Side-chain swaps in a minibinder against an anti-sigma factor antagonist

The starting design was a 71-residue helical minibinder with two helices set against an anti-sigma factor antagonist from Solirubrobacterales, or possibly one domain of it. Nothing was measured at the bench: all structures and binding effects were computed.

Target sequence: MNVDGAALTSAQHGDHVIISVSGELDVFNAARIVALVEAAVPTHAHGAVIDLSDVGFLDSTAIRKLFALTSRLGERRQRVRLVTPGGSIVLRTLQLVEFGRAAPLHDSLEEALAELA

Starting binder: SSRREKEEILSILERQLRKWKEKSDYFDPREAFDALQDYIIILARIYRDDPEILEGLKDFARELIREFRRM

On binder helix 1, R15, Q16, K19 and K23 faced the target's acidic loop residues D4, E24 and D26, beside its aromatic F28 and F57. Helix 2 ran past target V27 and S60 to a helical patch around I89, R92 and L96. Each variant was compared with the incumbent, the best design up to that point.

1. Swapping Q to N at position 16 and K to L at position 23 made predicted affinity much lower. The shorter N16 still touched target F57 but lost the hydrogen bonds to E24 and D26. L23 kept contact with target F28 but, being uncharged, gave up the salt bridge to D4. Either polar loss could have mattered.

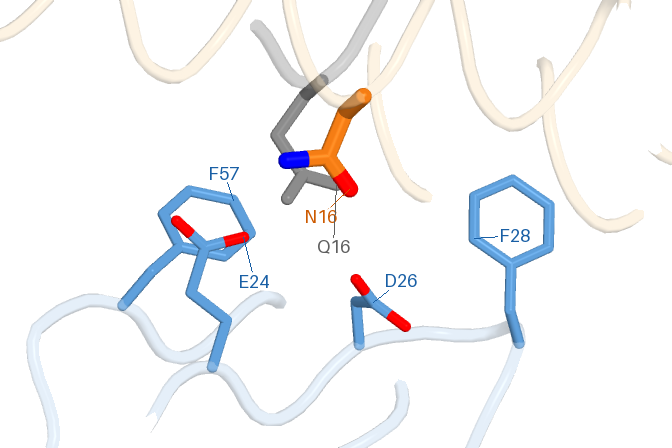
Q to N at position 16 near target E24, D26, F28 and F57, with the old side chain gray, the new one orange and target residues blue. Dashes in these pictures mark polar contacts in a single prediction; the text follows the consensus of the predictions, so the two can differ.

2. With Q to A at position 16 and L to S at position 43, the binder was predicted to bind far more weakly. It could not be placed reliably on the target. Alanine cannot make glutamine's hydrogen bonds, and serine offers less surface to target I89, so both helices may have lost support.

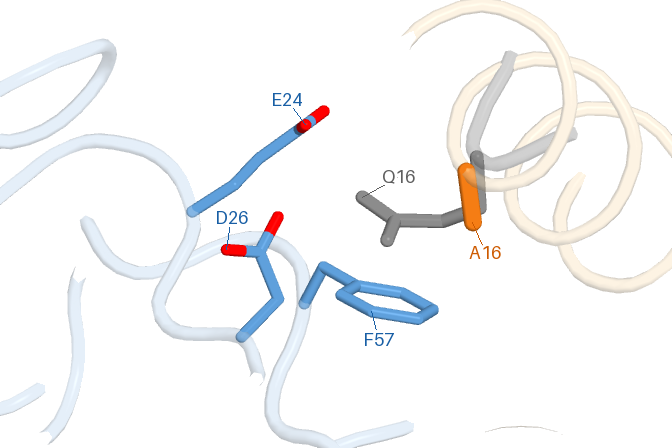
Q to A at position 16, with target E24, D26 and F57.

3. Q to L at position 16 and K to I at position 19 gave a large predicted loss. No dependable binding geometry emerged. Hydrocarbon side chains had replaced the polar partners of target E24 and D26, probably a poor match for these carboxylates.

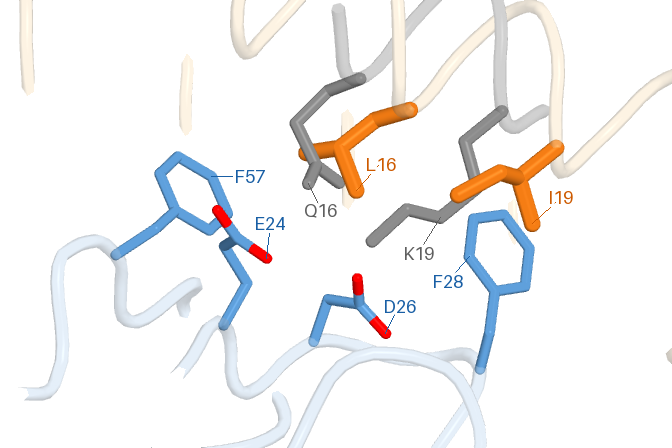
Q to L at position 16 and K to I at position 19, near target E24, D26, F28 and F57.

4. I to K at position 12 and L to H at position 43 gave a large predicted gain. K12 preserved the contact with target F57 and added a hydrogen bond to the G56 backbone, a combination suited to lysine's long hydrocarbon stem and charged tip. H43 lay against target I89, as leucine had. Elsewhere, binder D38 gained a hydrogen bond to S60, while E5 lost its salt bridge to R92. The two swaps could not be credited separately, and both entered the new incumbent.

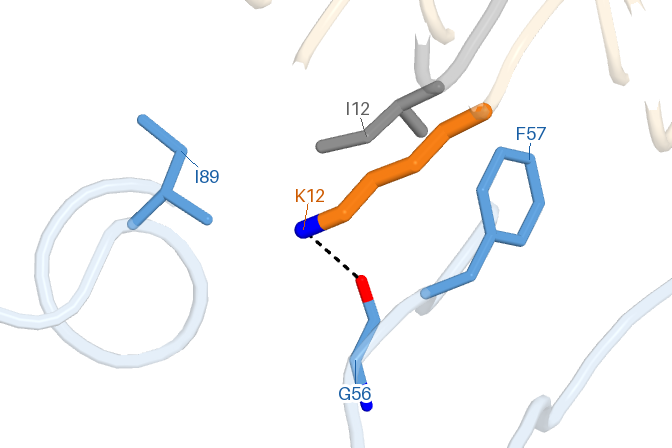
I to K at position 12, with target G56, F57 and I89.

5. The variant with K to R at position 19 and A to I at position 35 underperformed badly in silico. R19 bridged to target D4 and D26 instead of E24 and D26. I35 touched target V27 and D59, as alanine had, but binder A32 and I42 lost contact with F28 and T93. Its branched bulk may have displaced helix 2.

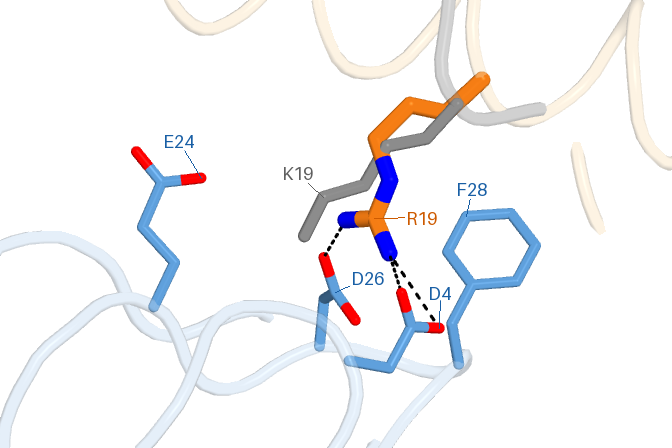
K to R at position 19, among target D4, E24, D26 and F28.

6. Pairing K to R at position 19 with F to V at position 27 produced a much poorer predicted binder. R19 again traded target E24 for D4. The valine in the binder's loop touched target V27 and F28, but binder A32 lost F28. The contacts did not clearly explain so large a drop.

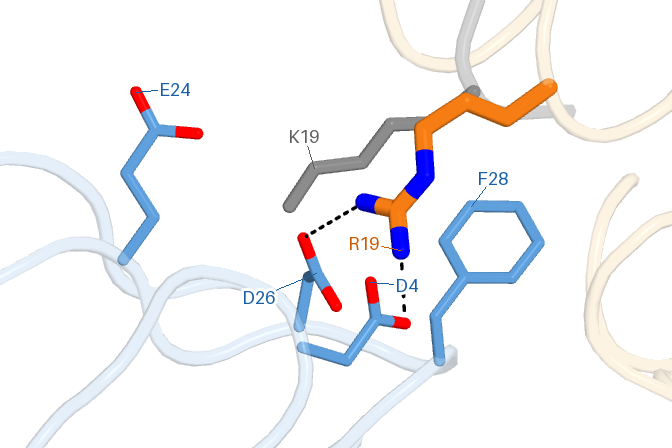
K to R at position 19, beside target D4, E24, D26 and F28.

7. Predicted affinity fell sharply with K to R at position 12 and A to R at position 32. R12 retained the bond to target G56 and formed a salt bridge with E24, while binder K19 lost its own bridge to that residue. R32 lay against target V27 and F28, perhaps an awkward place for a large charged group.

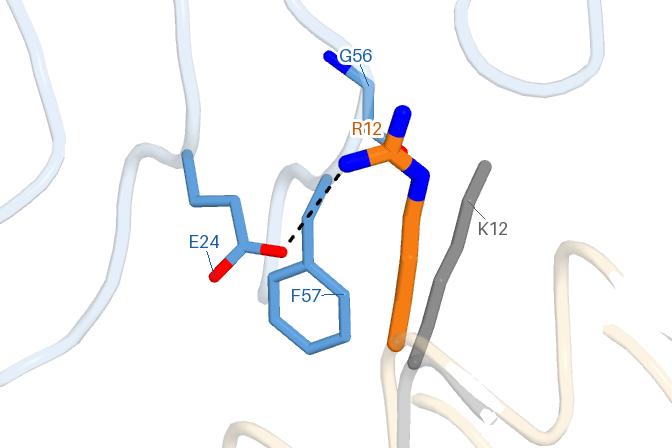
K to R at position 12, with target E24, G56 and F57.

8. K to H at position 23 and A to G at position 32 lowered predicted affinity. Histidine, usually neutral, made a hydrogen bond to target D4 in place of the salt bridge. Glycine lost alanine's contact with target F28 and may also have loosened the helix.

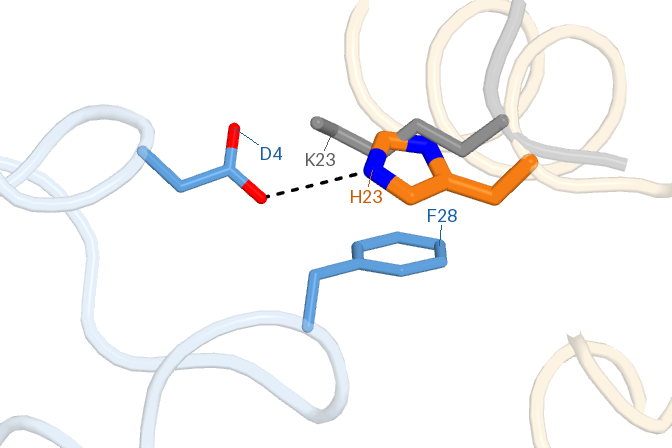
K to H at position 23, near target D4 and F28.

9. With W to M at position 20 and E to R at position 31, the variant outperformed the incumbent in silico. M20 only grazed target F28, like tryptophan before it. R31 rested against target V27, which glutamate had merely brushed, and the bridge from binder E5 to R92 returned. Removing a negative charge near an acidic surface may have helped, though neither swap was tested alone. Both were carried forward.

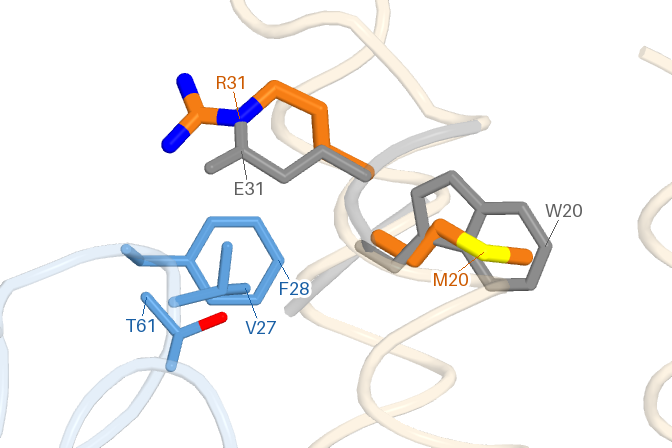
E to R at position 31 and W to M at position 20, with target V27, F28 and T61.

10. K to R at position 19 and A to I at position 35, now made on the new incumbent, again caused a large predicted loss. This time the binder's placement was uncertain, so it was unclear what became of the old contacts with target E24, D26 and V27.

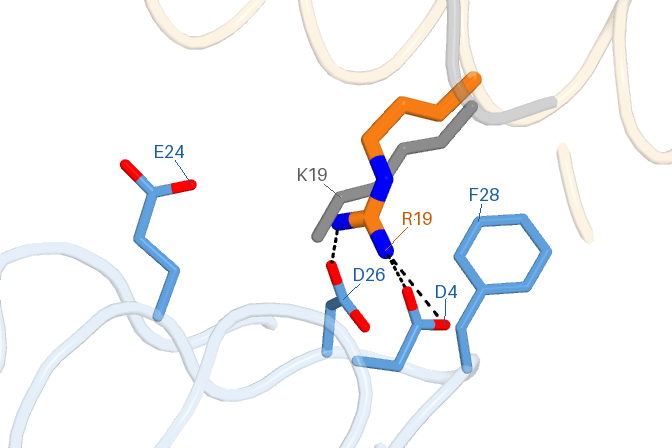
K to R at position 19, shown with target D4, E24, D26 and F28.

11. Q to R at position 16 and K to R at position 19 left predicted affinity about the same. R16 replaced glutamine's hydrogen bond to target D26 with salt bridges to E24 and D26, while R19 turned to D4. Arginine at 19 was therefore tolerable here, perhaps because R16 covered the acids it left. The incumbent stayed.

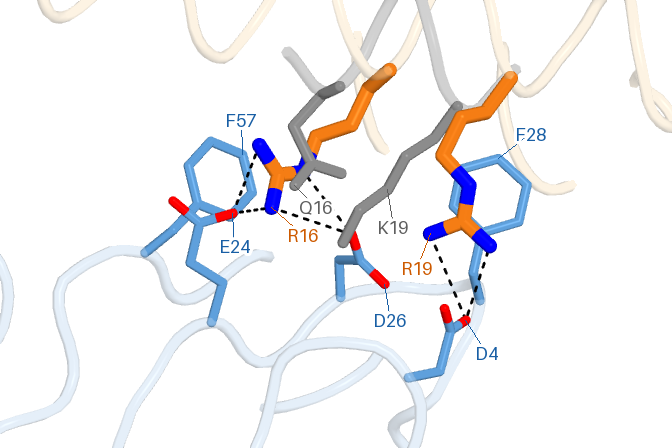
Q to R at position 16 and K to R at position 19, among target D4, E24, D26, F28 and F57.

12. A variant carrying A to I at position 35 and Y to T at position 39 was predicted to bind much more weakly. I35 added contact with target D59, while the smaller T39 lost D59 and kept F57. Binder R31 lost target V27 and K19 lost its bridge to E24, suggesting a shifted fit.

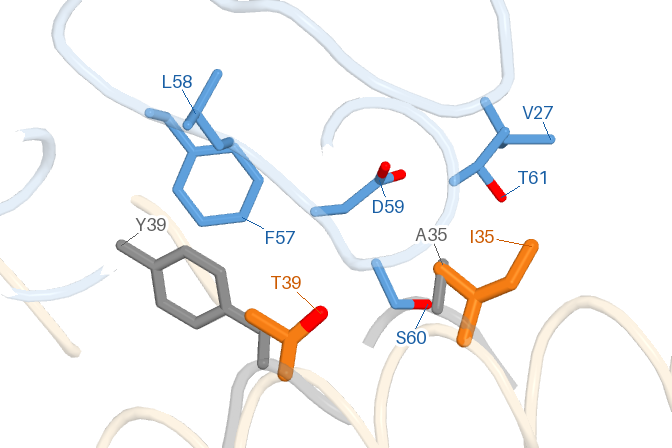
A to I at position 35 and Y to T at position 39, with target V27, F57, L58, D59, S60 and T61.

13. Q to E at position 16 and K to H at position 23 made a far poorer predicted binder. The model found no trustworthy arrangement. Glutamate would bring a negative charge toward target D26, and histidine would weaken the attraction to D4, both plausible penalties.

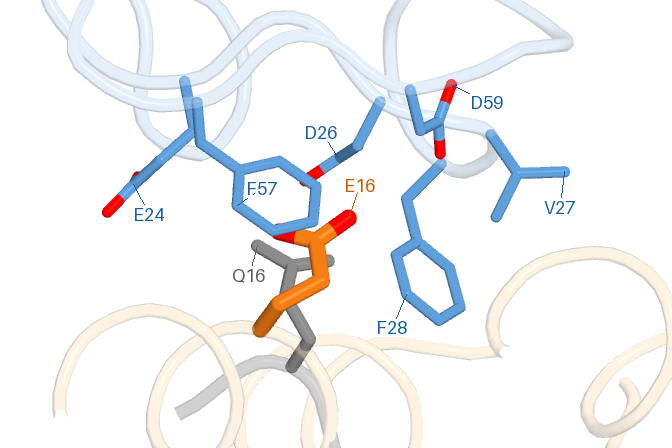
Q to E at position 16, laid onto the earlier design's pose, with target E24, D26, V27, F28, F57 and D59.

14. Combining Q to R at position 16 with Y to T at position 39 brought no clear change in predicted affinity. R16 formed salt bridges with target E24 and D26, but binder K19 lost its bridge to E24, so pairings were partly exchanged. T39 touched target F57 and D59 and hydrogen-bonded to the S60 backbone. The incumbent was retained.

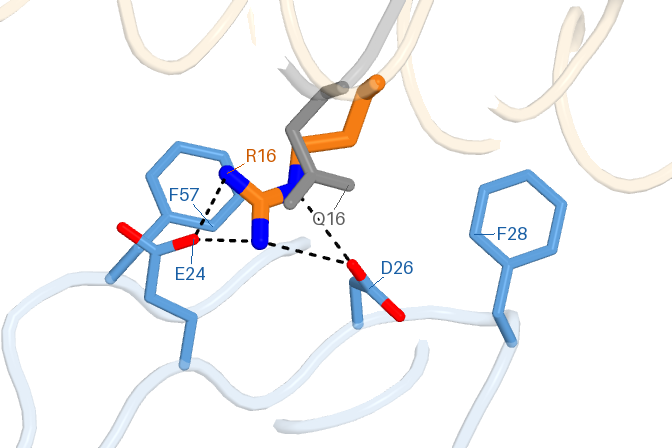
Q to R at position 16, near target E24, D26, F28 and F57.

15. Q to R at position 16 with A to I at position 35 underperformed by a wide margin in silico. Its position on the target was unresolved. R16, R19 and T39 had each been tolerated in some pairing, yet each fared badly with I35. That pointed to isoleucine, probably too bulky beside target V27.

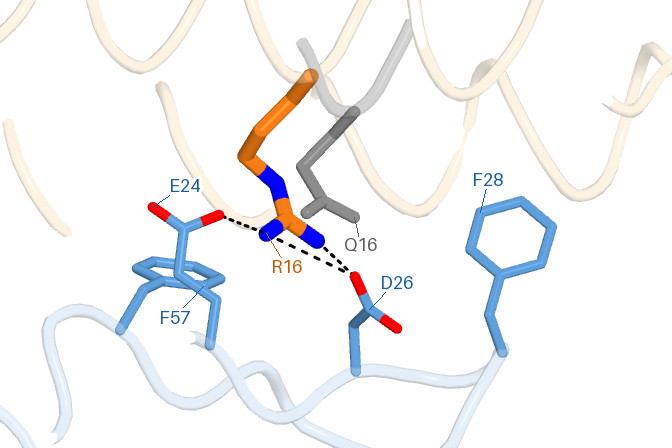
Q to R at position 16, beside target E24, D26, F28 and F57.

16. A large predicted loss followed K to E at position 19 and L to I at position 36. E19 still touched target F28, but the salt bridges to E24 and D26 gave way to a like charge near D26. Neither residue at 36 made steady contact with the target, so repulsion was the likelier cause.

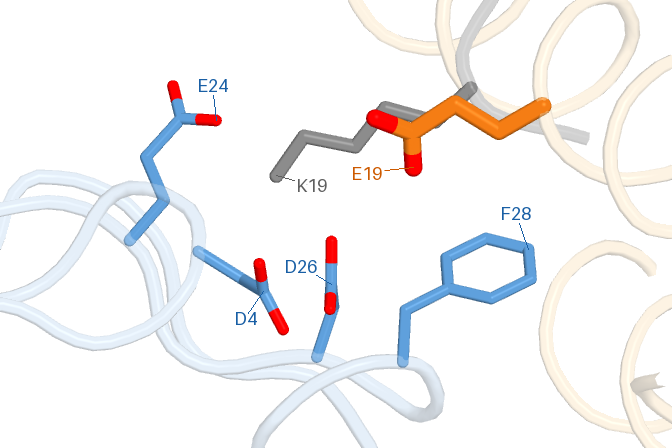
K to E at position 19, with target D4, E24, D26 and F28.

17. After E to R at position 5 and M to F at position 20, predicted affinity was far lower. R5 lost the salt bridge to target R92 and only skimmed G87 and I89, while F20, like methionine, scarcely met F28. An earlier incumbent had done well without that bridge, so its loss may not have been the whole explanation.

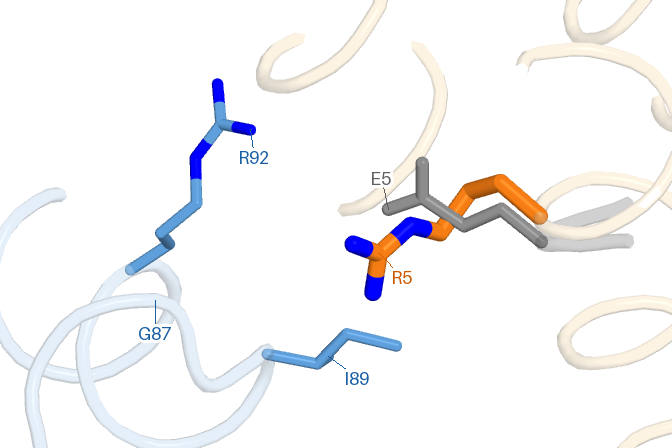
E to R at position 5, near target G87, I89 and R92.

18. With K to R at position 23 and Y to E at position 47, the binder was predicted to bind far more weakly. No reliable complex was obtained. Arginine preserved the charge that had paired with target D4, whereas glutamate removed a ring that had touched I89 and hydrogen-bonded to R92. Losing the ring was a plausible cause, but was not isolated.

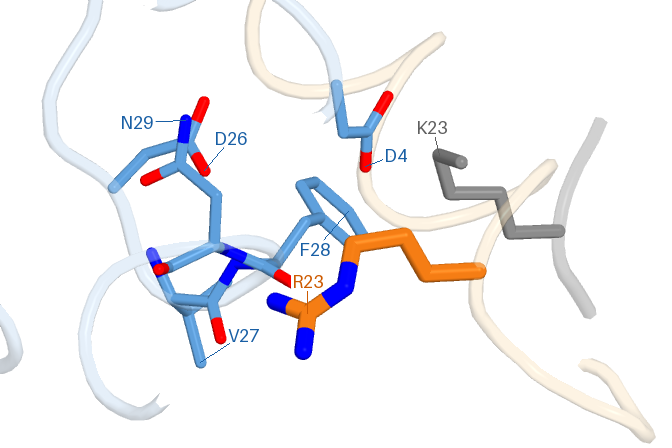
K to R at position 23, laid onto the earlier design's pose, with target D4, D26, V27, F28 and N29.

The best design overall was variant 9, which differed from the start by K12, M20, R31 and H43. It was a much better predicted binder, with a confidently modelled interface.

Final binder: SSRREKEEILSKLERQLRKMKEKSDYFDPRRAFDALQDYIIIHARIYRDDPEILEGLKDFARELIREFRRM

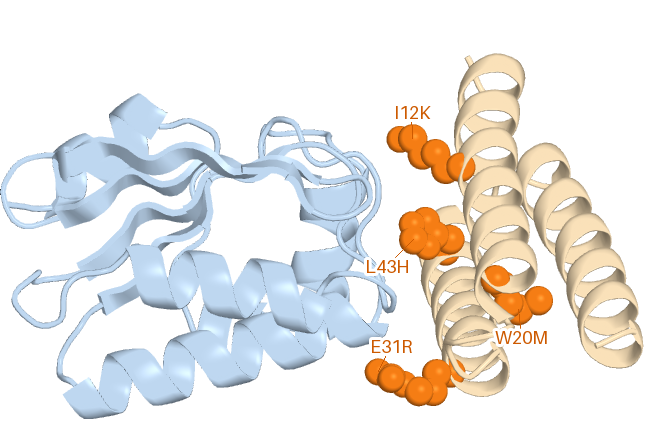
The whole final complex, with the target pale blue, the binder pale orange and side chains that differ from the start as orange spheres.

For this target, the predictions favor long polar or basic side chains on helix 1. Binder R15, K19 and K23 pair with target E24, D26 and D4, position 16 needs a long hydrogen-bond donor such as glutamine or arginine, and K12 reaches the G56 backbone while lying against F57. Around target V27 and F28, they favor alanine at binder positions 32 and 35, flanked by F27 and R31. Binder I42, H43, I46 and Y47 cover the I89, R92 and L96 patch, while position 39 can accept tyrosine or, alongside R16, threonine. Although every swap was tested with a partner, the predictions argue against acidic or purely hydrophobic residues at 16 and 19, loss of the positive charge at 23, and added bulk at 35.